A Minibinder on the Surface of 2-Deoxy-D-gluconate 3-Dehydrogenase: A Study in Substitutions

The surface covered here is a broad, mostly nonpolar face of the target, 2-deoxy-D-gluconate 3-dehydrogenase from Candidatus Rokubacteria bacterium, with a few charged and polar groups set into it. The binder is a minibinder of 89 residues. Every structure and every outcome described below is computed; none has been measured in a laboratory.

Target sequence: MVVNNAGIARVTPFADATADDWRAIVDVNLTGVFNGCRAAAPHLIARRAGKVINLASVLGAVGLPGYSLYAATKGGVIALTRALGVEWARHNVQVNAIAPGWFVTEMNEQAFSDPRINERLTRDIPMRRTGRLDEIGPLVVLLASAGSDFMTGQTVFLDGGHSAA

Starting binder sequence: SRVIVELKLDDNRTVRIEEDEYGSIVLTFSVDDFLPPRIPFPVKVNPKVVEKILEIVEKYKDASVEELITALMLYAIEVEQNGLFLERN

The two are predicted to dock like this:
Amino acid sequence: MVVNNAGIARVTPFADATADDWRAIVDVNLTGVFNGCRAAAPHLIARRAGKVINLASVLGAVGLPGYSLYAATKGGVIALTRALGVEWARHNVQVNAIAPGWFVTEMNEQAFSDPRINERLTRDIPMRRTGRLDEIGPLVVLLASAGSDFMTGQTVFLDGGHSAA
Amino acid sequence: SRVIVELKLDDNRTVRIEEDEYGSIVLTFSVDDFLPPRIPFPVKVNPKVVEKILEIVEKYKDASVEELITALMLYAIEVEQNGLFLERN
């Protein structure tokens, strides 16, 4: 059984960020993960079995101007995943995260077809391309399955090498 | 949280679209008494996202719980990725 926690973006120069901006993104991105994990904990621990998959981001590990609030929350998800992975290991509950890099979607594919925008986004990605959503599915399946029983507290960066460079 | 839509997939499986304390969409599943999986979505309740979730649930209604959850996670990731770009523009 899989718990998935997605987040919102709040992109702004830090100097322009308001307290309300901070509260909004924390409430969704961090409190949402906390609530999901807290709701699942009694069942997972009592059953002595479970897979928790949190959604982080490459921006939780690498910096990008304008994304500081988002990055802070996703860095928090990475840290929480590590801590719960360690804490729940004795209960046979694995806690891991996926950290996607930049992925093309139907709504943003027109913008990414612009060669200038695409080059700017991919120049820090060693593979020189964005990801496809179909490249994430197999990782989710692995993290939900017995194949990942020895994997806990980890964040898997699916980012074309972005965070490794 | 409050239930907005409840879909019975079969005698043993129900999917709920809920609104949490923050006005955001959360999916919850009722699959026996095993574990209620939750998939939070990074958006306020709106008809377009709800319609898309319902389309995915219908498409994967005969699939395994893991396949359905994976498809819903991929959609949630897609919504978040769009927000990363649209928030800057």

Two parts of the binder do most of the work. Its strand 4 (F34 to P40) runs beside the target's first residues, M1 to N5, and reaches target R47. Its helix 2 lies across a larger area. There, binder T70, M73, L74 and I77 face target L55, I136, G137 and V140, all of them nonpolar. Further along the helix, binder E80 forms a salt bridge with target K74 and a hydrogen bond with target Y70. Binder L84 sits among target A9, Y67, Y70 and W102, and binder F85 reaches target N108. Each variant below is compared with the best design so far.

1. Think of P37V + M73I + L86V + E87A as a roughly neutral edit for predicted binding; the starting design stays the reference. In strand 4, V37 keeps only a faint contact with target M1. In helix 2, M73 touches target N4, I53 and V140, while I73 meets V3 instead. L86 has no steady contact before or after, and A87 keeps V11 but loses A9. The exchanges stay mostly nonpolar, which may be why little changes.

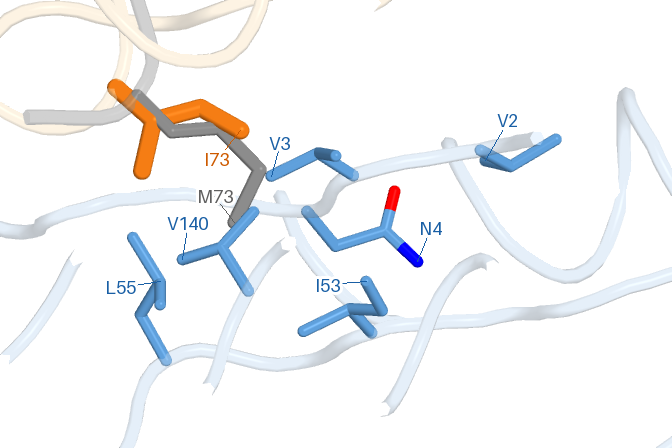
Close-up of M73I, with the old side chain in gray, the new one in orange and target residues V2, V3, N4, I53, L55 and V140 in blue. These views use one predicted model apiece and draw its polar contacts as dashes; the text goes by what most predictions agree on, which may be fewer bonds.

2. The interface with the target after P37L + T70A + L74Q + N82H is predicted to be plausibly more stable, and all four substitutions are carried forward. In strand 4, L37 moves from target M1 to V3. In helix 2, A70 keeps V140 and adds G137, Q74 trades I136 and G137 for L133, and H82 stays on M107. Nearby, binder F85 gains target I117. Alanine's small size may suit the close approach to G137, but the variant does not separate the four effects.

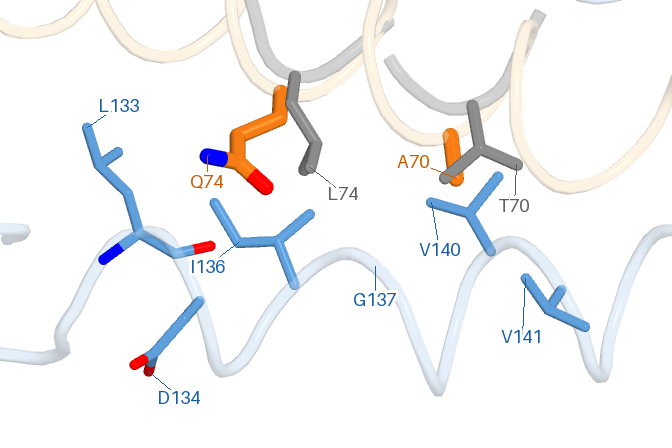
Close-up of L74Q and T70A, with target residues L133, D134, I136, G137, V140 and V141.

3. Binding-wise, the L35I + R38V + I77V variant is predicted to be about unchanged, so none of it is kept. In strand 4, I35 still meets target R47 and adds H43, A49 and G50. V38 replaces an arginine that had little contact; it meets A40 and pairs backbone to backbone with K51 and I53. In helix 2, V77 keeps its nonpolar neighbors L55, P100 and I136. The binder also shifts, and F85 loses I117 while R88 loses Y67. These losses may offset the gains.

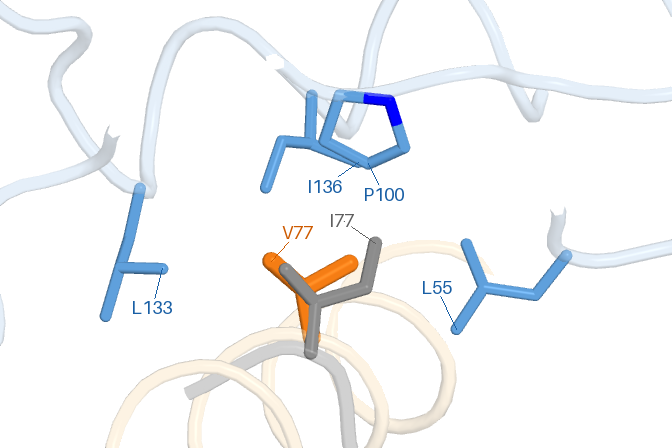
Close-up of I77V, with target residues L55, P100, L133 and I136.

4. Think of P36V + R38V + I69A as a large predicted upgrade to binding; all three substitutions join the best design so far. P36 has no steady contact in strand 4, whereas V36 forms a backbone hydrogen bond with target K51. V38 again meets A40 and pairs with K51 and I53. In helix 2, A69 gives up the contact I69 had with M1. Elsewhere, binder D20 now hydrogen-bonds to target N35, and binder V26 meets G36. Proline lacks the backbone N–H that valine has, so P36V may favor strand pairing. R38V also appeared in the previous, neutral variant, so it does not guarantee a gain by itself.

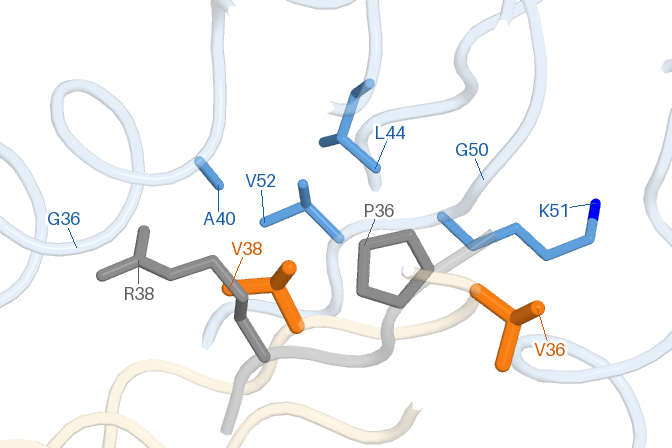
Close-up of R38V and P36V, the old binder laid onto the new pose, with target residues G36, A40, L44, G50, K51 and V52.

5. The interface with the target after P42R + E80I + F85L is predicted to be plausibly much less stable, and the best design so far stands. In the loop after strand 4, R42 leaves target L55 for V28. In helix 2, I80 loses both the salt bridge with K74 and the hydrogen bond to Y70, keeping only a contact with G7. L85 holds F112 and L121 but gives up N108, A111 and I117. The binder shifts as well. A likely contributor is that isoleucine has no charge to pair with K74.

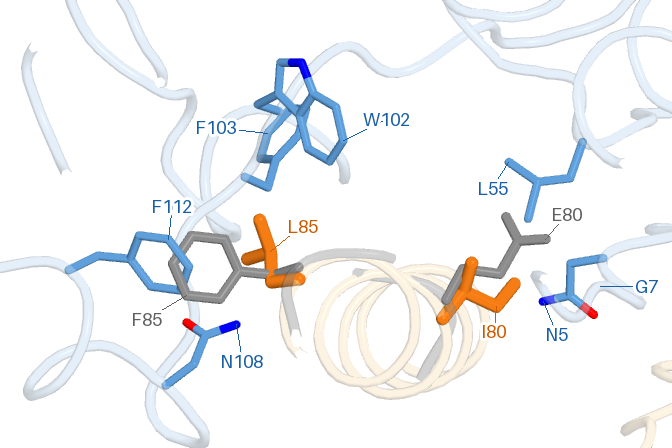
Close-up of F85L and E80I, with target residues N5, G7, L55, W102, F103, N108 and F112.

6. Binding-wise, the F34Y + V43G + E80W variant is predicted to be impaired, and it is set aside. Y34 still lies against target R47. G43, in the loop, nearly loses its hold on A6. W80 keeps the hydrogen bond to Y70 and spreads over A6, G7, N29 and K74, but the salt bridge with K74 is gone. Next to it, binder Q81 loses W102 and its hydrogen bond to the backbone of F103. The wide contact of tryptophan may not replace the lost charge pair.

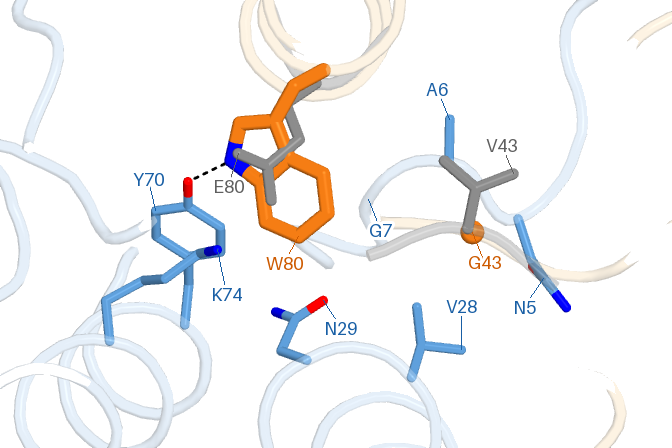
Close-up of E80W and V43G, with target residues N5, A6, G7, V28, N29, Y70 and K74.

7. Think of L35Q + A76Y + F85N as a large predicted downgrade to binding; nothing is carried forward. L35 sits in strand 4 against target A40 and L44, and Q35 finds only H43. In helix 2, Y76 gains L55. N85 keeps F112 alone, where the phenylalanine also reached N108, A111, I117 and L121. Two polar side chains now stand where nonpolar ones met a largely nonpolar surface, which probably hurts.

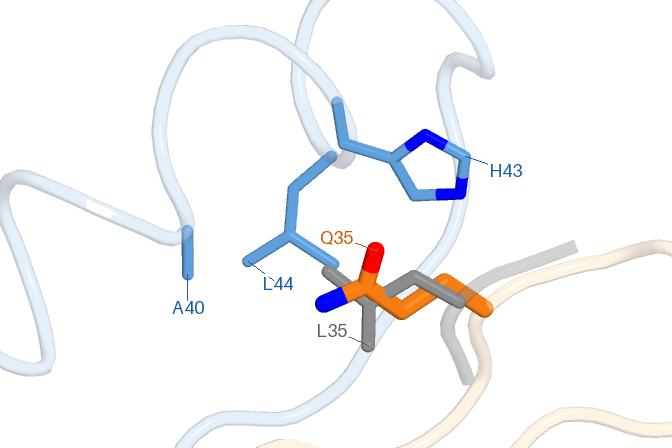
Close-up of L35Q, with target residues A40, H43 and L44.

8. The interface with the target after I39K + E67Y + I77M is predicted to be plausibly much less stable, so the best design so far is unchanged. In strand 4, K39 swaps a faint contact with target I53 for one with G32. In helix 2, Y67 firms up a weak contact with V141, and M77 keeps L55, P100 and I136 while adding F103. The binder shifts, however, and D20 loses N35 while V26 loses G36. Placing a charged lysine where isoleucine stood may be part of the problem, since the contacts at 67 and 77 look no poorer.

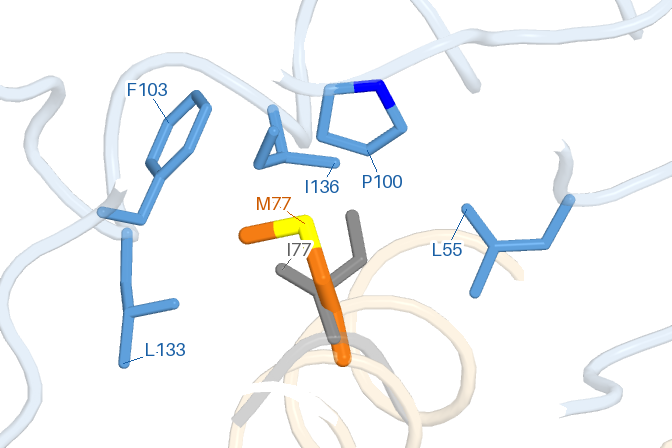
Close-up of I77M, with target residues L55, P100, F103, L133 and I136.

9. Binding-wise, the S1A + S24K + E67F variant is predicted to be badly impaired, and it is dropped. S1 and E67 have only slight contact with the target before the change, and neither replacement improves on it. S24, in strand 3, makes a side-chain hydrogen bond to the backbone of target D27. K24 loses that bond and moves to V28, while binder K44 loses its own contact with V28. Repulsion between two positively charged lysines is one possible reason.

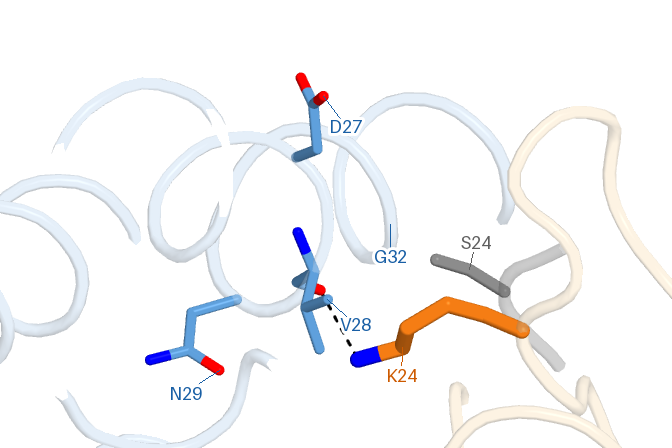
Close-up of S24K, with target residues D27, V28, N29 and G32.

10. Think of L35E + V38I + E66R + E87S as a large predicted downgrade to binding; all four are discarded. In strand 4, E35 gains a salt bridge with target R47 but loses A40. I38 loses its contact with A40 and its backbone pairing with K51 and I53. In helix 2, R66 keeps V141, A144 and S145 and adds a hydrogen bond to the backbone of A144, while S87 loses A9 and a hydrogen bond to the backbone of V11. The new salt bridge may not repay the cost of putting a charge in a nonpolar spot.

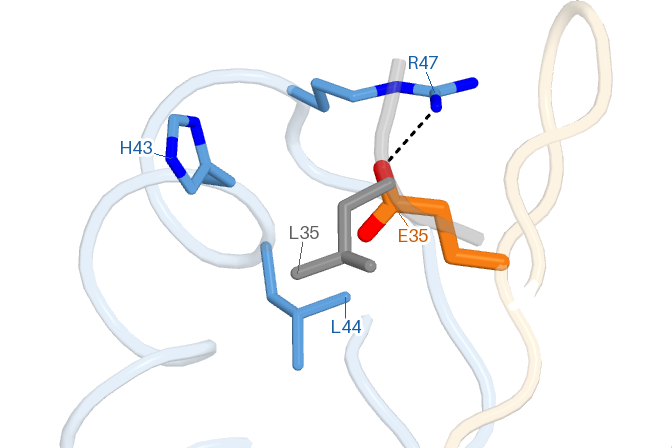
Close-up of L35E, the old binder laid onto the new pose, with target residues H43, L44 and R47.

11. The interface with the target after I39K + A70R + L84Q + E87D is predicted to be plausibly much less stable, and the reference does not move. K39 now meets target V28. In helix 2, R70 keeps G137 but loses V140. Q84 gains a hydrogen bond to Y70 yet loses its packing against A9 and Y67, and D87 retains only V11. At position 70, a large charged side chain replaces a small nonpolar one, a poor match for G137 and V140 and a plausible cause.

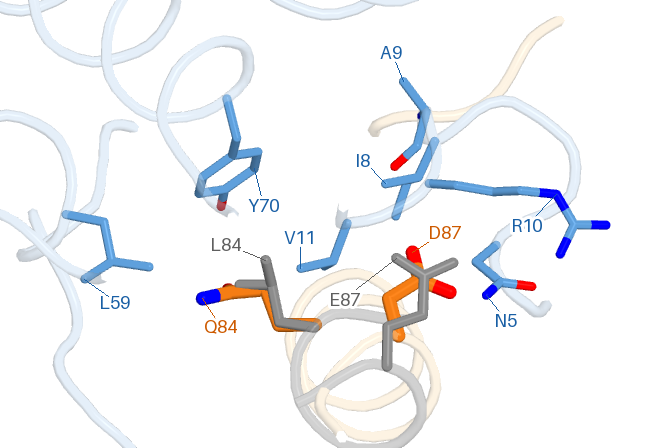
Close-up of L84Q and E87D, with target residues N5, I8, A9, R10, V11, L59 and Y70.

12. Binding-wise, the S24A + F34V + L84I + E87M variant is predicted to be about unchanged, so the best design so far stays as it was. A24 loses the hydrogen bond to the backbone of target D27, and M87 loses the one to the backbone of V11. V34 still meets R47. I84 keeps Y70, W102 and its backbone hydrogen bond to Y67, though not A9. Isoleucine matches leucine in size and polarity, which may explain the tolerance at 84. The two lost hydrogen bonds appear dispensable, at least in this combination.

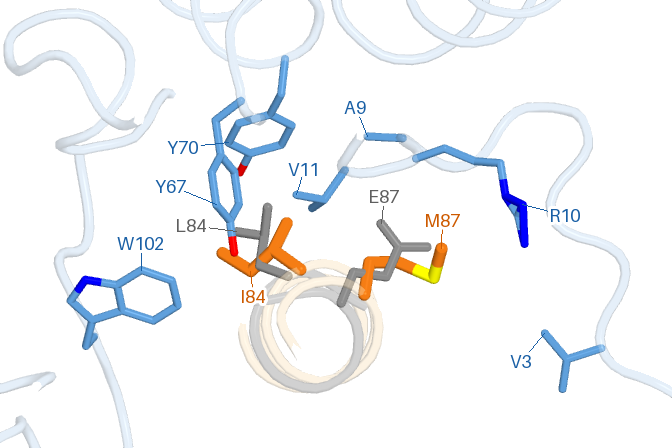
Close-up of L84I and E87M, with target residues V3, A9, R10, V11, Y67, Y70 and W102.

13. Think of L35M + P42V + Q74E + E87L as a large predicted downgrade to binding; none is kept. M35 retains target A40 and L44 and adds H43. V42 retains L55 and adds N29. E74 trades L133 for I136 and a hydrogen bond to the backbone of G137. L87 holds V11 and gains Y67, though binder L84 loses A9. Most contacts survive or grow, so they do not explain the size of the drop.

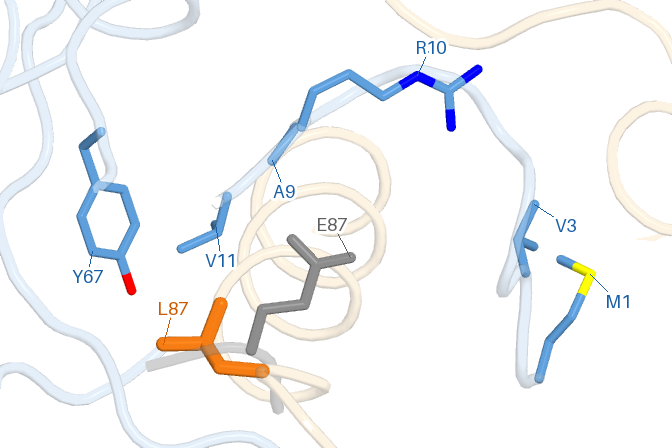
Close-up of E87L, with target residues M1, V3, A9, R10, V11 and Y67.

14. The interface with the target after V26Y + P40V + N46L is predicted to be plausibly much less stable, and the variant is rejected. Y26, in strand 3, loses target G36 and has only a weak contact with N35. V40 gives up V33 for backbone hydrogen bonds with V3 and N5. L46 has no steady contact. The binder shifts, D20 loses N35, and Y22 loses T31. Tyrosine may simply be too large for the space valine fills beside G36.

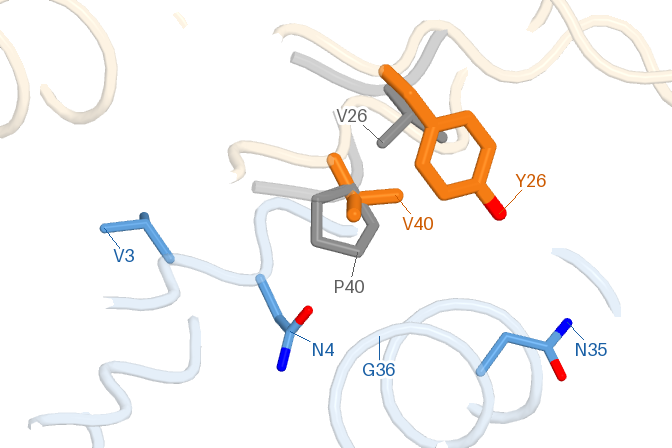
Close-up of P40V and V26Y, the old binder laid onto the new pose, with target residues V3, N4, N35 and G36.

15. Binding-wise, the S1H + V26L + P42A + A70L variant is predicted to be badly impaired, and nothing changes in the reference. H1 still has little contact. L26 has no steady contact at all, having lost target G36. A42 exchanges L55 for A6, G7 and I8, and L70 keeps both G137 and V140. Around them, binder E66 loses S145 and Q81 loses W102. As with tyrosine, a side chain larger than valine at 26 may fit poorly.

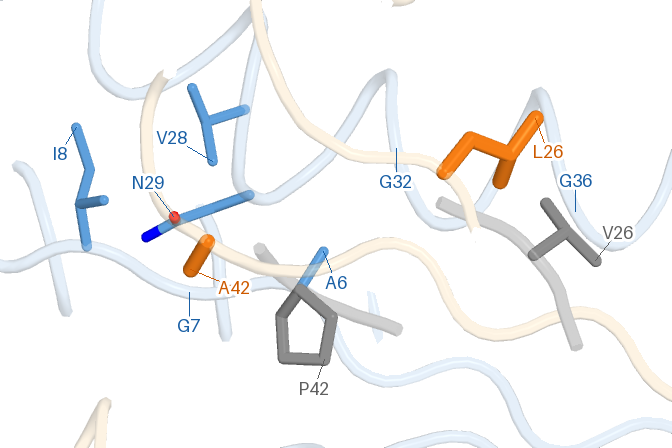
Close-up of P42A and V26L, with target residues A6, G7, I8, V28, N29, G32 and G36.

16. Think of S24T + F34W + N46Q + E66L as a predicted downgrade to binding; it is not adopted. T24 loses the hydrogen bond to the backbone of target D27 and meets G32. W34 stays on R47, and Q46 remains weakly placed. L66 keeps V141 and A144 but not S145. Binder V43, M73 and Q81 each lose a contact, with A6, L55 and W102 respectively. These losses are scattered, and the contacts do not show which substitution causes them.

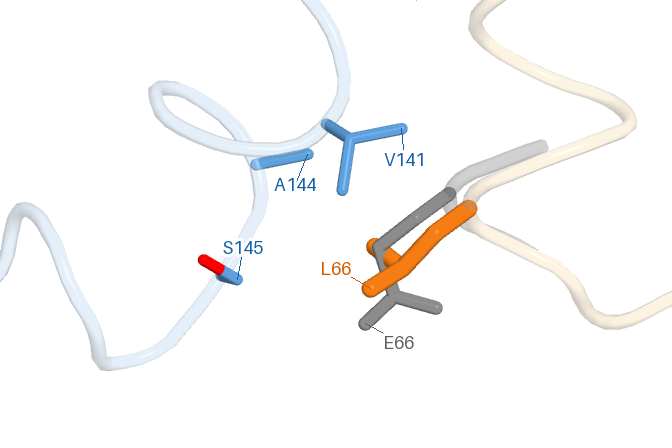
Close-up of E66L, with target residues V141, A144 and S145.

17. The interface with the target after V43Y + V45S + A70I + L84W is predicted to be plausibly much less stable, and the best design so far is kept. Y43 loses target A6, and position 45 has no steady contact either way. I70 keeps G137 and V140 and adds V141. W84 adds L59, G101 and a hydrogen bond to Y70. Even so, binder Y22, L37 and P42 lose T31, A144 and L55. The larger side chains may gain contact locally while disturbing the fit elsewhere.

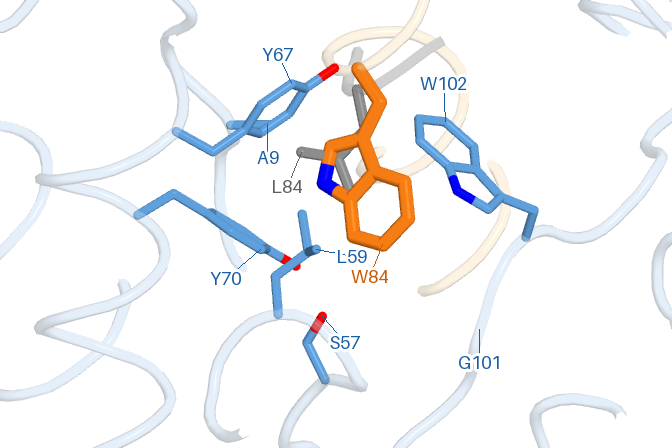
Close-up of L84W, with target residues A9, S57, L59, Y67, Y70, G101 and W102.

The overall best is therefore the variant from paragraph 4. It carries P36V, P37L, R38V, I69A, T70A, L74Q and N82H, and it is predicted to bind far better than the starting design.

Final binder sequence: SRVIVELKLDDNRTVRIEEDEYGSIVLTFSVDDFLVLVIPFPVKVNPKVVEKILEIVEKYKDASVEELAAALMQYAIEVEQHGLFLERN

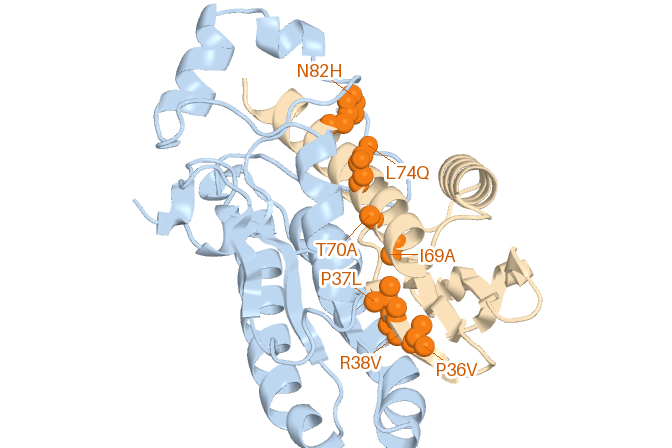
The whole final complex, with the target in pale blue, the binder in pale orange and the side chains that differ from the start as orange spheres.

What does this target want from a binder? The predictions favor a nonpolar strand 4 that pairs with the target's K51 and I53. Valine at 36 and 38 and leucine at 37 belong to the best design, and position 35 should stay nonpolar, since glutamine and glutamate there both accompany large losses. Methionine does too, so being nonpolar is not a guarantee.

On helix 2, the predictions favor an acid at 80, facing target K74 and Y70; both variants that remove it are worse. They favor phenylalanine at 85, among A111, F112, I117 and L121. At 84 they favor leucine or isoleucine, and at 77 isoleucine or valine. Alanine looks suitable at 70, beside G137 and V140, as does valine at 26, beside G36. Larger replacements at either position appear only in much weaker variants.

Some contacts look less essential. Losing the hydrogen bonds of S24 and E87 is tolerated in one combination, although other replacements at both positions occur in weaker variants.

What the predictions advise against is lysine at 39, polar or charged groups at 35, and bulk added for the sake of more contacts. Because the substitutions were always made in groups, each of these lessons is a likely reading rather than an isolated effect.